Designing a nanobody against a conserved domain protein from Bacteroidales

A tyrosine sits on a helix of this target, a conserved domain protein from Bacteroidales, with three arginines close by and a loop and short strand just beyond. The binder to be fitted to this surface is a nanobody. Every structure and every change in binding described here is a computed prediction, and none has been confirmed by measurement.

Target sequence: MMESDEIKSIQENLKDIQGVLSEIHGFMRDLKKDYSPVDESISLDSSMLAMLLNVSPTTVYRWRARNELPYTILSSGACAYRFDEVYVAVKCGRLRARGFNRIEALRTLSVYRDGIIRGCGFEAKEKDA

Starting nanobody: QVQLVESGGGLVQAGGSLRLSCAASGFTSDDLIMHWYRQAPGKEREWVAAIQYTGGVAHYADSVKGRFTISRDNAKNTVYLQMNSLKPEDTAVYYCNVEEVPDSGEIRNYWGQGTQVTVSA

Computed backbone of the complex, before any changes:
């Protein structure tokens, strides 16, 4: 009786852990599909980020203050954000605010990235046909 | 009433060390980003380091990476700047700056009065 109950509890915990690992693997797979090498080279400033995510500058500050949004600080004191890190933060659900639309934000980020790729000439070669 | 008081400045020989402190009080929120800036005579103010009050990730200007360390003691409401391997180029007035995000209203910036750091050759 005691052995059987302990085995069942362990099995439930293992099942829960396997579920979490499966969700992590699915999330990583989706990131790999969406990844572009250009994403690491795209840098956003605070005003562009607020515009793309459709949030207030105060919301961006709060995310920084709570260590929810990765950023770097330039010698001027201005903040810069790598596109790939922003995209992950939005996709994983780490960024939350009243009225923030995560799905729309991901769409807007993707459109912005695609516009930059097009501006680099890759899309022009592909599309002219 | 928000107050920032810097201390720990002084005169030191090149290669030496100093530890700056900024005691902060009167904030209404834990959504704070704490900074150190510096300004040499006749030059523009330059950002040096930053840390978030809660769960802080440290950030550094390239000119000080590996030599300076920013840290915090939330029990004392104090942020520190440990400055090692000091150079004459580090000579400046060092200012503590805090960005506060209140529950309502706009982002606010507060500045200390500064503490002088002088590094002799």

Residues are numbered sequentially along each chain, not by an antibody scheme. The starting nanobody is the first running best, and it has no reliable modelled position on the target.

1. Does methionine in place of His35 make this binder stickier in the model? His35 lies in CDR1 and has no contacts that can be trusted. Result: No, it is predicted to be less sticky. The mutant also fails to settle on the target, so contacts cannot explain the decline. The starting design stays.

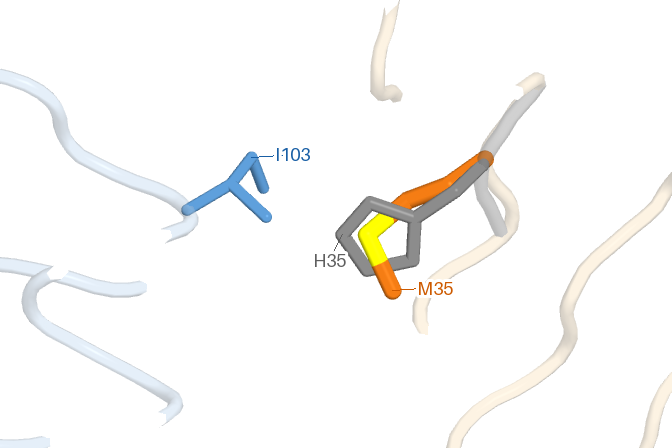
Methionine in place of His35, with the old binder laid onto the new pose near target Ile103; the old side chain is gray, the new one orange and target residues blue. In every panel, a dashed line is a polar contact in that particular model; only those that persist from model to model count as bonds in the text.

2. Does aspartate in place of Gly105 improve predicted binding, or is it a liability? This CDR3 glycine has no side chain and no dependable contacts. Result: It improves predicted binding and is carried forward. The nanobody now has a credible pose, in which Asp105 forms a salt bridge with target Arg62, rests against target Thr58 and hydrogen-bonds to it through its backbone. A negative charge probably suits this arginine-rich helix.

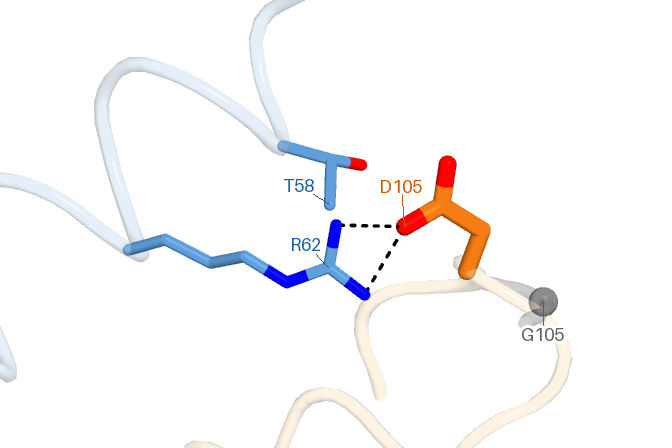
Aspartate in place of Gly105, with target Thr58 and Arg62.

3. Would you keep or drop the mutant with serine in place of Asp31? In CDR1, Asp31 makes salt bridges with target Arg62 and Arg66, and its backbone hydrogen-bonds to target Tyr61. Result: Drop it; predicted binding suffers badly. The mutant has no reliable pose. Serine is polar but uncharged, so the loss of both salt bridges is the likely cause.

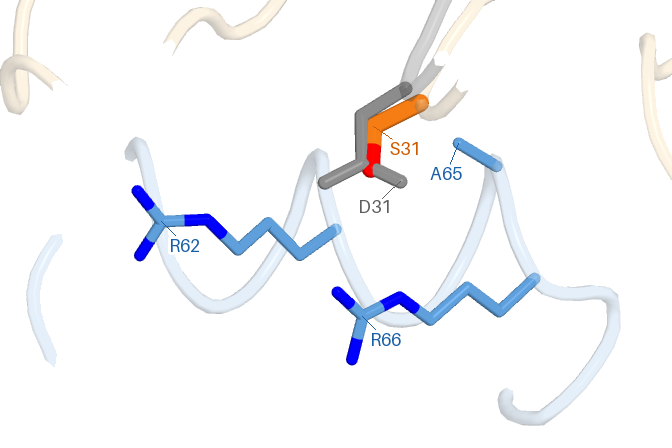
Serine in place of Asp31, with target Arg62, Ala65 and Arg66.

4. What happens to predicted affinity with glutamate in place of Asp105? The aspartate pairs with target Arg62 and meets target Thr58 through packing and a backbone hydrogen bond. Result: Predicted affinity holds steady, and Asp105 stays. Glutamate, one carbon longer, retains only the backbone bond. This suggests that the particular salt bridge matters less than having an acidic residue in the area.

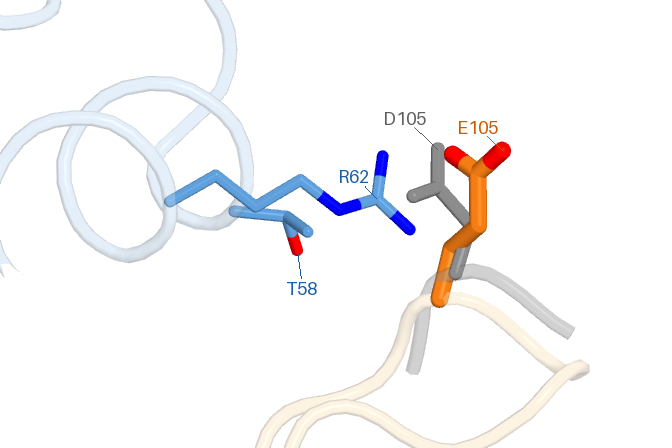
Glutamate in place of Asp105, with target Thr58 and Arg62.

5. Is the binder expected to be stickier with leucine in place of Val101? This CDR3 valine lies against target Thr58 and Tyr61. Result: Yes, it is predicted to be much stickier, and becomes the running best. Leucine keeps both contacts and reaches target Arg62, probably covering more of the helix with its longer hydrocarbon chain. Elsewhere in the binder, Trp47 gains packing against target Ser75, Asp105 trades its backbone bond to Thr58 for a side-chain one, and Asp31 loses its salt bridge with Arg62.

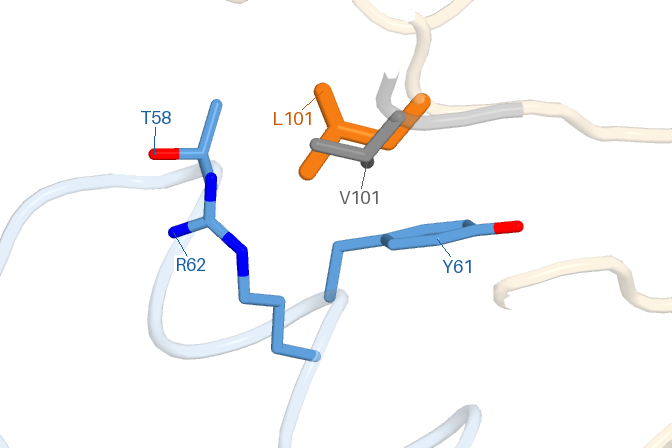
Leucine in place of Val101, with target Thr58, Tyr61 and Arg62.

6. Does tryptophan in place of Gln52 help modelled binding, or is it a liability? Gln52, in CDR2, hydrogen-bonds to Tyr71 in the target's loop. Result: It is predicted to be a serious liability and is dropped. The model can no longer place the nanobody with confidence. A large, rigid double ring is probably too much for the space beside this loop.

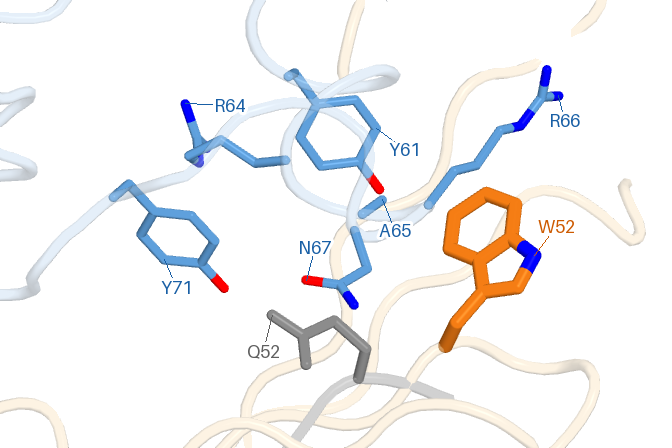
Tryptophan in place of Gln52, with target Tyr61, Arg64, Ala65, Arg66, Asn67 and Tyr71.

7. Would you keep or drop asparagine in place of Leu101? The leucine spans target Thr58, Tyr61 and Arg62. Result: Drop it; predicted binding falls steeply, and no dependable pose remains. Asparagine is close to leucine in shape but polar. Since valine supports a pose and leucine does better, the position seems to need a nonpolar surface.

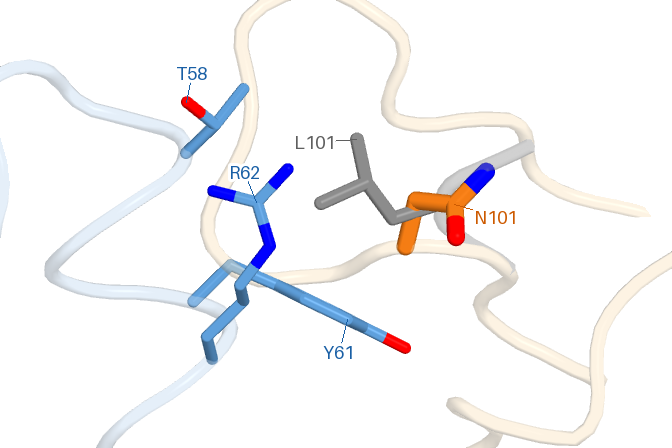
Asparagine in place of Leu101, laid onto the earlier design's pose, with target Thr58, Tyr61 and Arg62.

8. What happens to computed affinity with serine in place of Asp31, now that the running best carries Leu101? Here Asp31 has a salt bridge to target Arg66 and its backbone bond to target Tyr61. Result: Computed affinity falls sharply, and Asp31 stays. The pose again becomes unreliable, so the better packing in CDR3 apparently cannot make up for the missing charge.

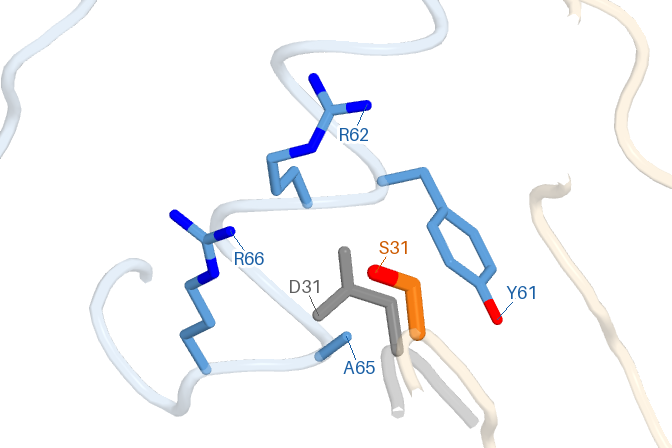
Serine in place of Asp31, with target Tyr61, Arg62, Ala65 and Arg66.

9. Does leucine in place of His59 make the modelled binder stickier? This CDR2 histidine rests on target Tyr71 and Ile73. Result: No, it is predicted to be far less sticky and is set aside. The mutant finds no convincing position. Leucine offers neither a flat ring nor nitrogens for hydrogen bonding, and either may matter where the target's loop meets its strand.

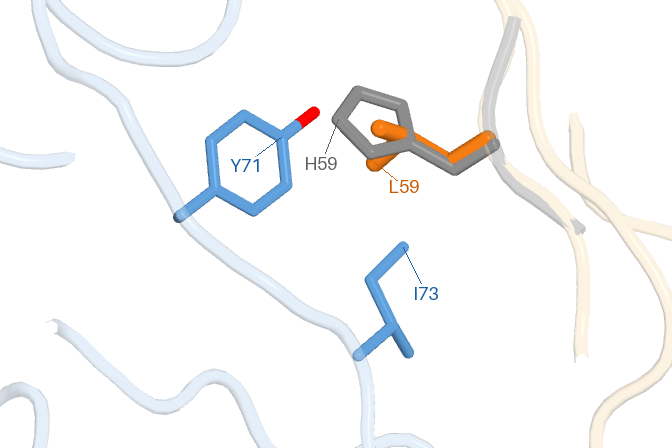
Leucine in place of His59, laid onto the earlier design's pose, with target Tyr71 and Ile73.

10. Is tryptophan in place of Ala50 an improvement or a liability for predicted binding? The CDR2 alanine only grazes target Ile73. Result: It is a severe predicted liability, so Ala50 stays. No trustworthy pose survives. A light contact need not mean spare room, and tryptophan probably crowds the target's strand or the binder's own neighbouring side chains.

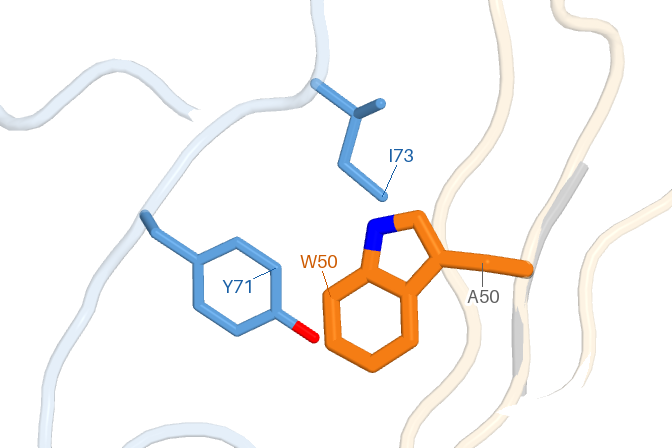
Tryptophan in place of Ala50, laid onto the earlier design's pose, with target Tyr71 and Ile73.

11. Would you keep or drop threonine in place of Gln52? The glutamine's contact is its hydrogen bond to target Tyr71. Result: Keep it; predicted binding improves greatly, making this the running best. Threonine gives up that bond, packs against target Ala65 and Asn67, and hydrogen-bonds to Asn67. Its compact side chain, with both a methyl and a hydroxyl, seems to fit the end of the helix, where tryptophan was probably too bulky. The gain comes even though binder Asp105 loses its hydrogen bond to target Thr58.

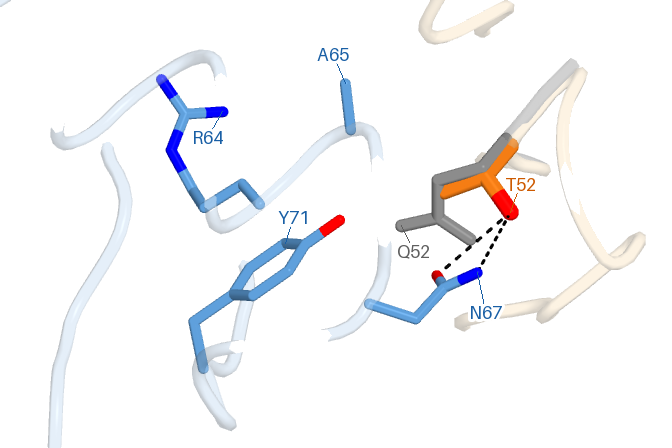
Threonine in place of Gln52, with target Arg64, Ala65, Asn67 and Tyr71.

12. What happens to expected affinity with phenylalanine in place of Leu32? This CDR1 leucine brushes target Tyr61 and Ala65. Result: Expected affinity falls a long way, and Leu32 stays. Phenylalanine brushes the same two residues just as lightly, so the contacts do not account for the loss.

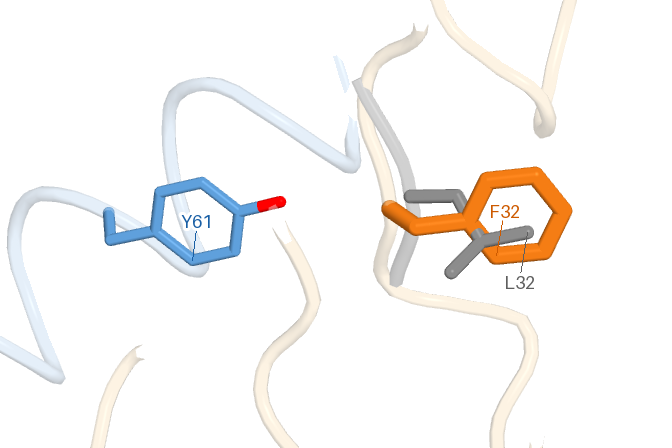
Phenylalanine in place of Leu32, with target Tyr61.

13. Does valine in place of Thr52 make the binder stickier in the prediction? Threonine packs against target Ala65 and Asn67 and hydrogen-bonds to the latter. Result: No, it is predicted to be less sticky, and Thr52 stays. Valine holds on to Ala65 but loses Asn67. Binder Asp31 gains packing against Ala65, while binder Glu99 loses a salt bridge with target Arg64. Valine has nearly the shape of threonine, so the hydroxyl appears to add something that compactness alone does not.

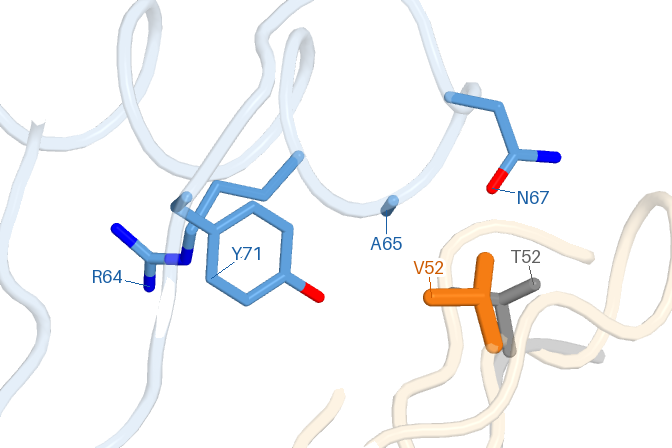
Valine in place of Thr52, with target Arg64, Ala65, Asn67 and Tyr71.

14. Does threonine in place of Asp31 improve computed binding, or is it a liability? Asp31 still pairs with target Arg66 and bonds to target Tyr61 through its backbone. Result: It is a predicted liability and is dropped. Threonine packs against target Tyr61 and Arg62 but makes neither of the old bonds, and binder Glu99 loses its salt bridge with target Arg64. The new packing seems a poor substitute for the charge.

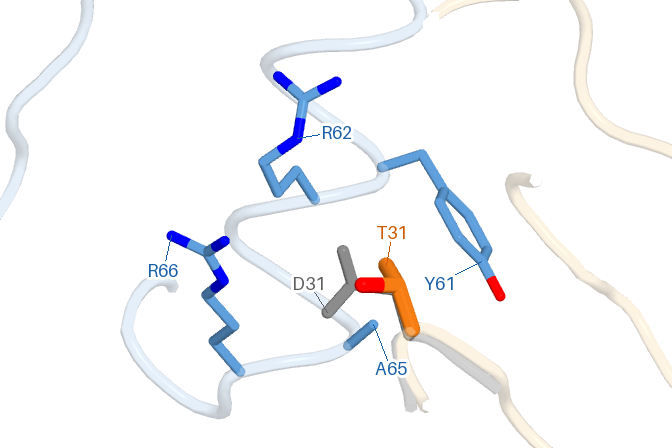
Threonine in place of Asp31, with target Tyr61, Arg62, Ala65 and Arg66.

15. Would you keep or drop glutamate in place of Asp105 in the present design? By now the aspartate makes only glancing contact with target Thr58. Result: Either way; predicted binding hardly shifts, and Asp105 stays. Glutamate forms a salt bridge with target Arg62, as does binder Asp31. These pairings may be too exposed to water to add much, leaving the two acids interchangeable.

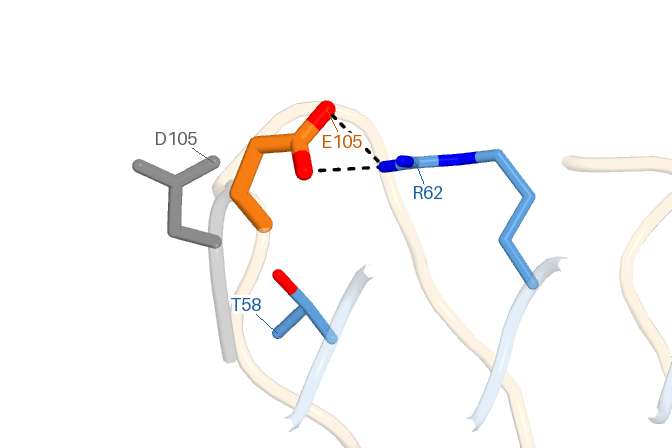
Glutamate in place of Asp105, with target Thr58 and Arg62.

16. What happens to modelled affinity with tyrosine in place of Ile33? This CDR1 isoleucine nestles against target Tyr61, Arg64 and Ala65, with a backbone hydrogen bond to Tyr61. Result: Modelled affinity drops steeply, and Ile33 stays. The mutant has no credible pose. Isoleucine appears to fill this spot closely, leaving little room for a long aromatic side chain.

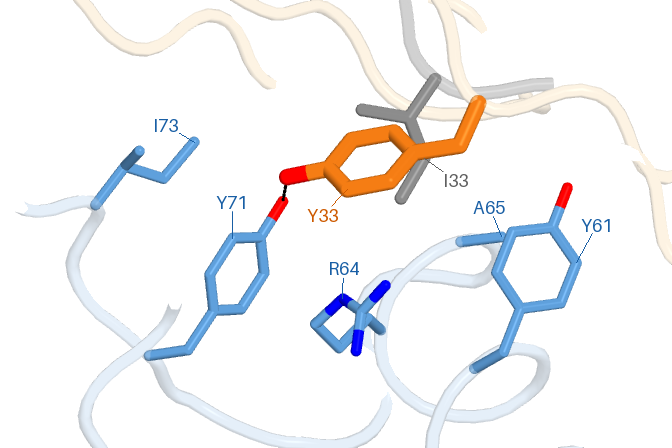
Tyrosine in place of Ile33, with target Tyr61, Arg64, Ala65, Tyr71 and Ile73.

17. Is the binder predicted to be stickier with phenylalanine in place of Asp31? The aspartate supplies the salt bridge to target Arg66 and the backbone bond to target Tyr61. Result: No, it is predicted to be far less sticky and is dropped. Phenylalanine makes no lasting contact with the target, and binder Thr54 loses its backbone hydrogen bond to target Asn67. Small or large, every uncharged replacement tried here does worse, which points to the negative charge.

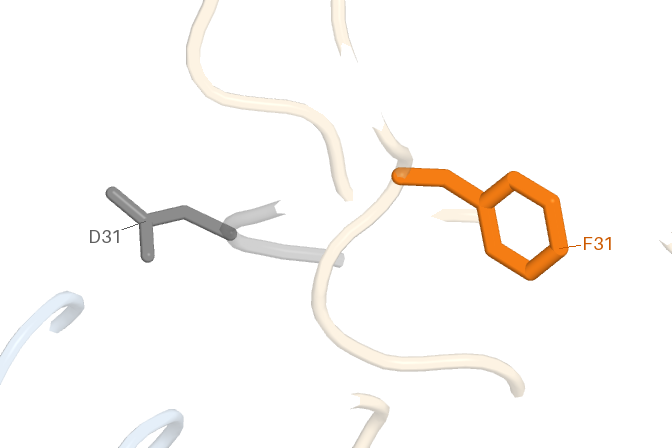
Phenylalanine in place of Asp31, with the old binder laid onto the new pose and no target residue close enough to be drawn.

The best design overall is mutant 11, which carries Thr52, Leu101 and Asp105. It is predicted to bind far better than the starting nanobody, and its interface is modelled with confidence.

Final nanobody: QVQLVESGGGLVQAGGSLRLSCAASGFTSDDLIMHWYRQAPGKEREWVAAITYTGGVAHYADSVKGRFTISRDNAKNTVYLQMNSLKPEDTAVYYCNVEELPDSDEIRNYWGQGTQVTVSA

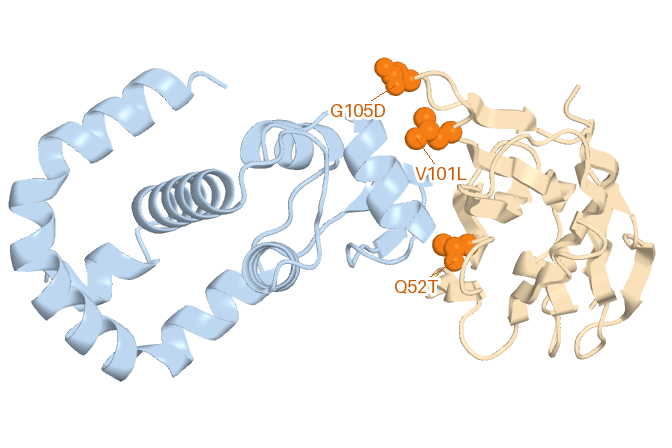
The final complex, with the target pale blue, the binder pale orange and the side chains that differ from the start as orange spheres.

The predictions favor a binder that surrounds target Tyr61 with aliphatic side chains: Ile33, Leu101 and Ile107, the last two also covering target Thr58. They favor acids facing the target's arginines, with binder Asp31 at Arg66 and binder Glu99 at Arg64. Either acid serves at binder position 105, although the final aspartate holds no firm contact.

At target Ala65 and Asn67, the model prefers a compact hydrogen-bonding residue, binder Thr52, with Thr54 and Val57 also meeting Asn67. Further along, binder His59 lies on target Tyr71 and Ile73 and bonds to the Tyr71 backbone. From the nanobody's framework, Trp47 covers target Ile73 and Ser75 and Tyr37 meets target Gly77, though these two, like positions 54, 57, 99 and 107, are untested by substitution.

The predictions argue against removing the binder's charge at position 31, putting polar asparagine at 101, losing the hydroxyl at 52, swapping His59 for leucine, or placing large aromatic rings at 31, 32, 33, 50 or 52.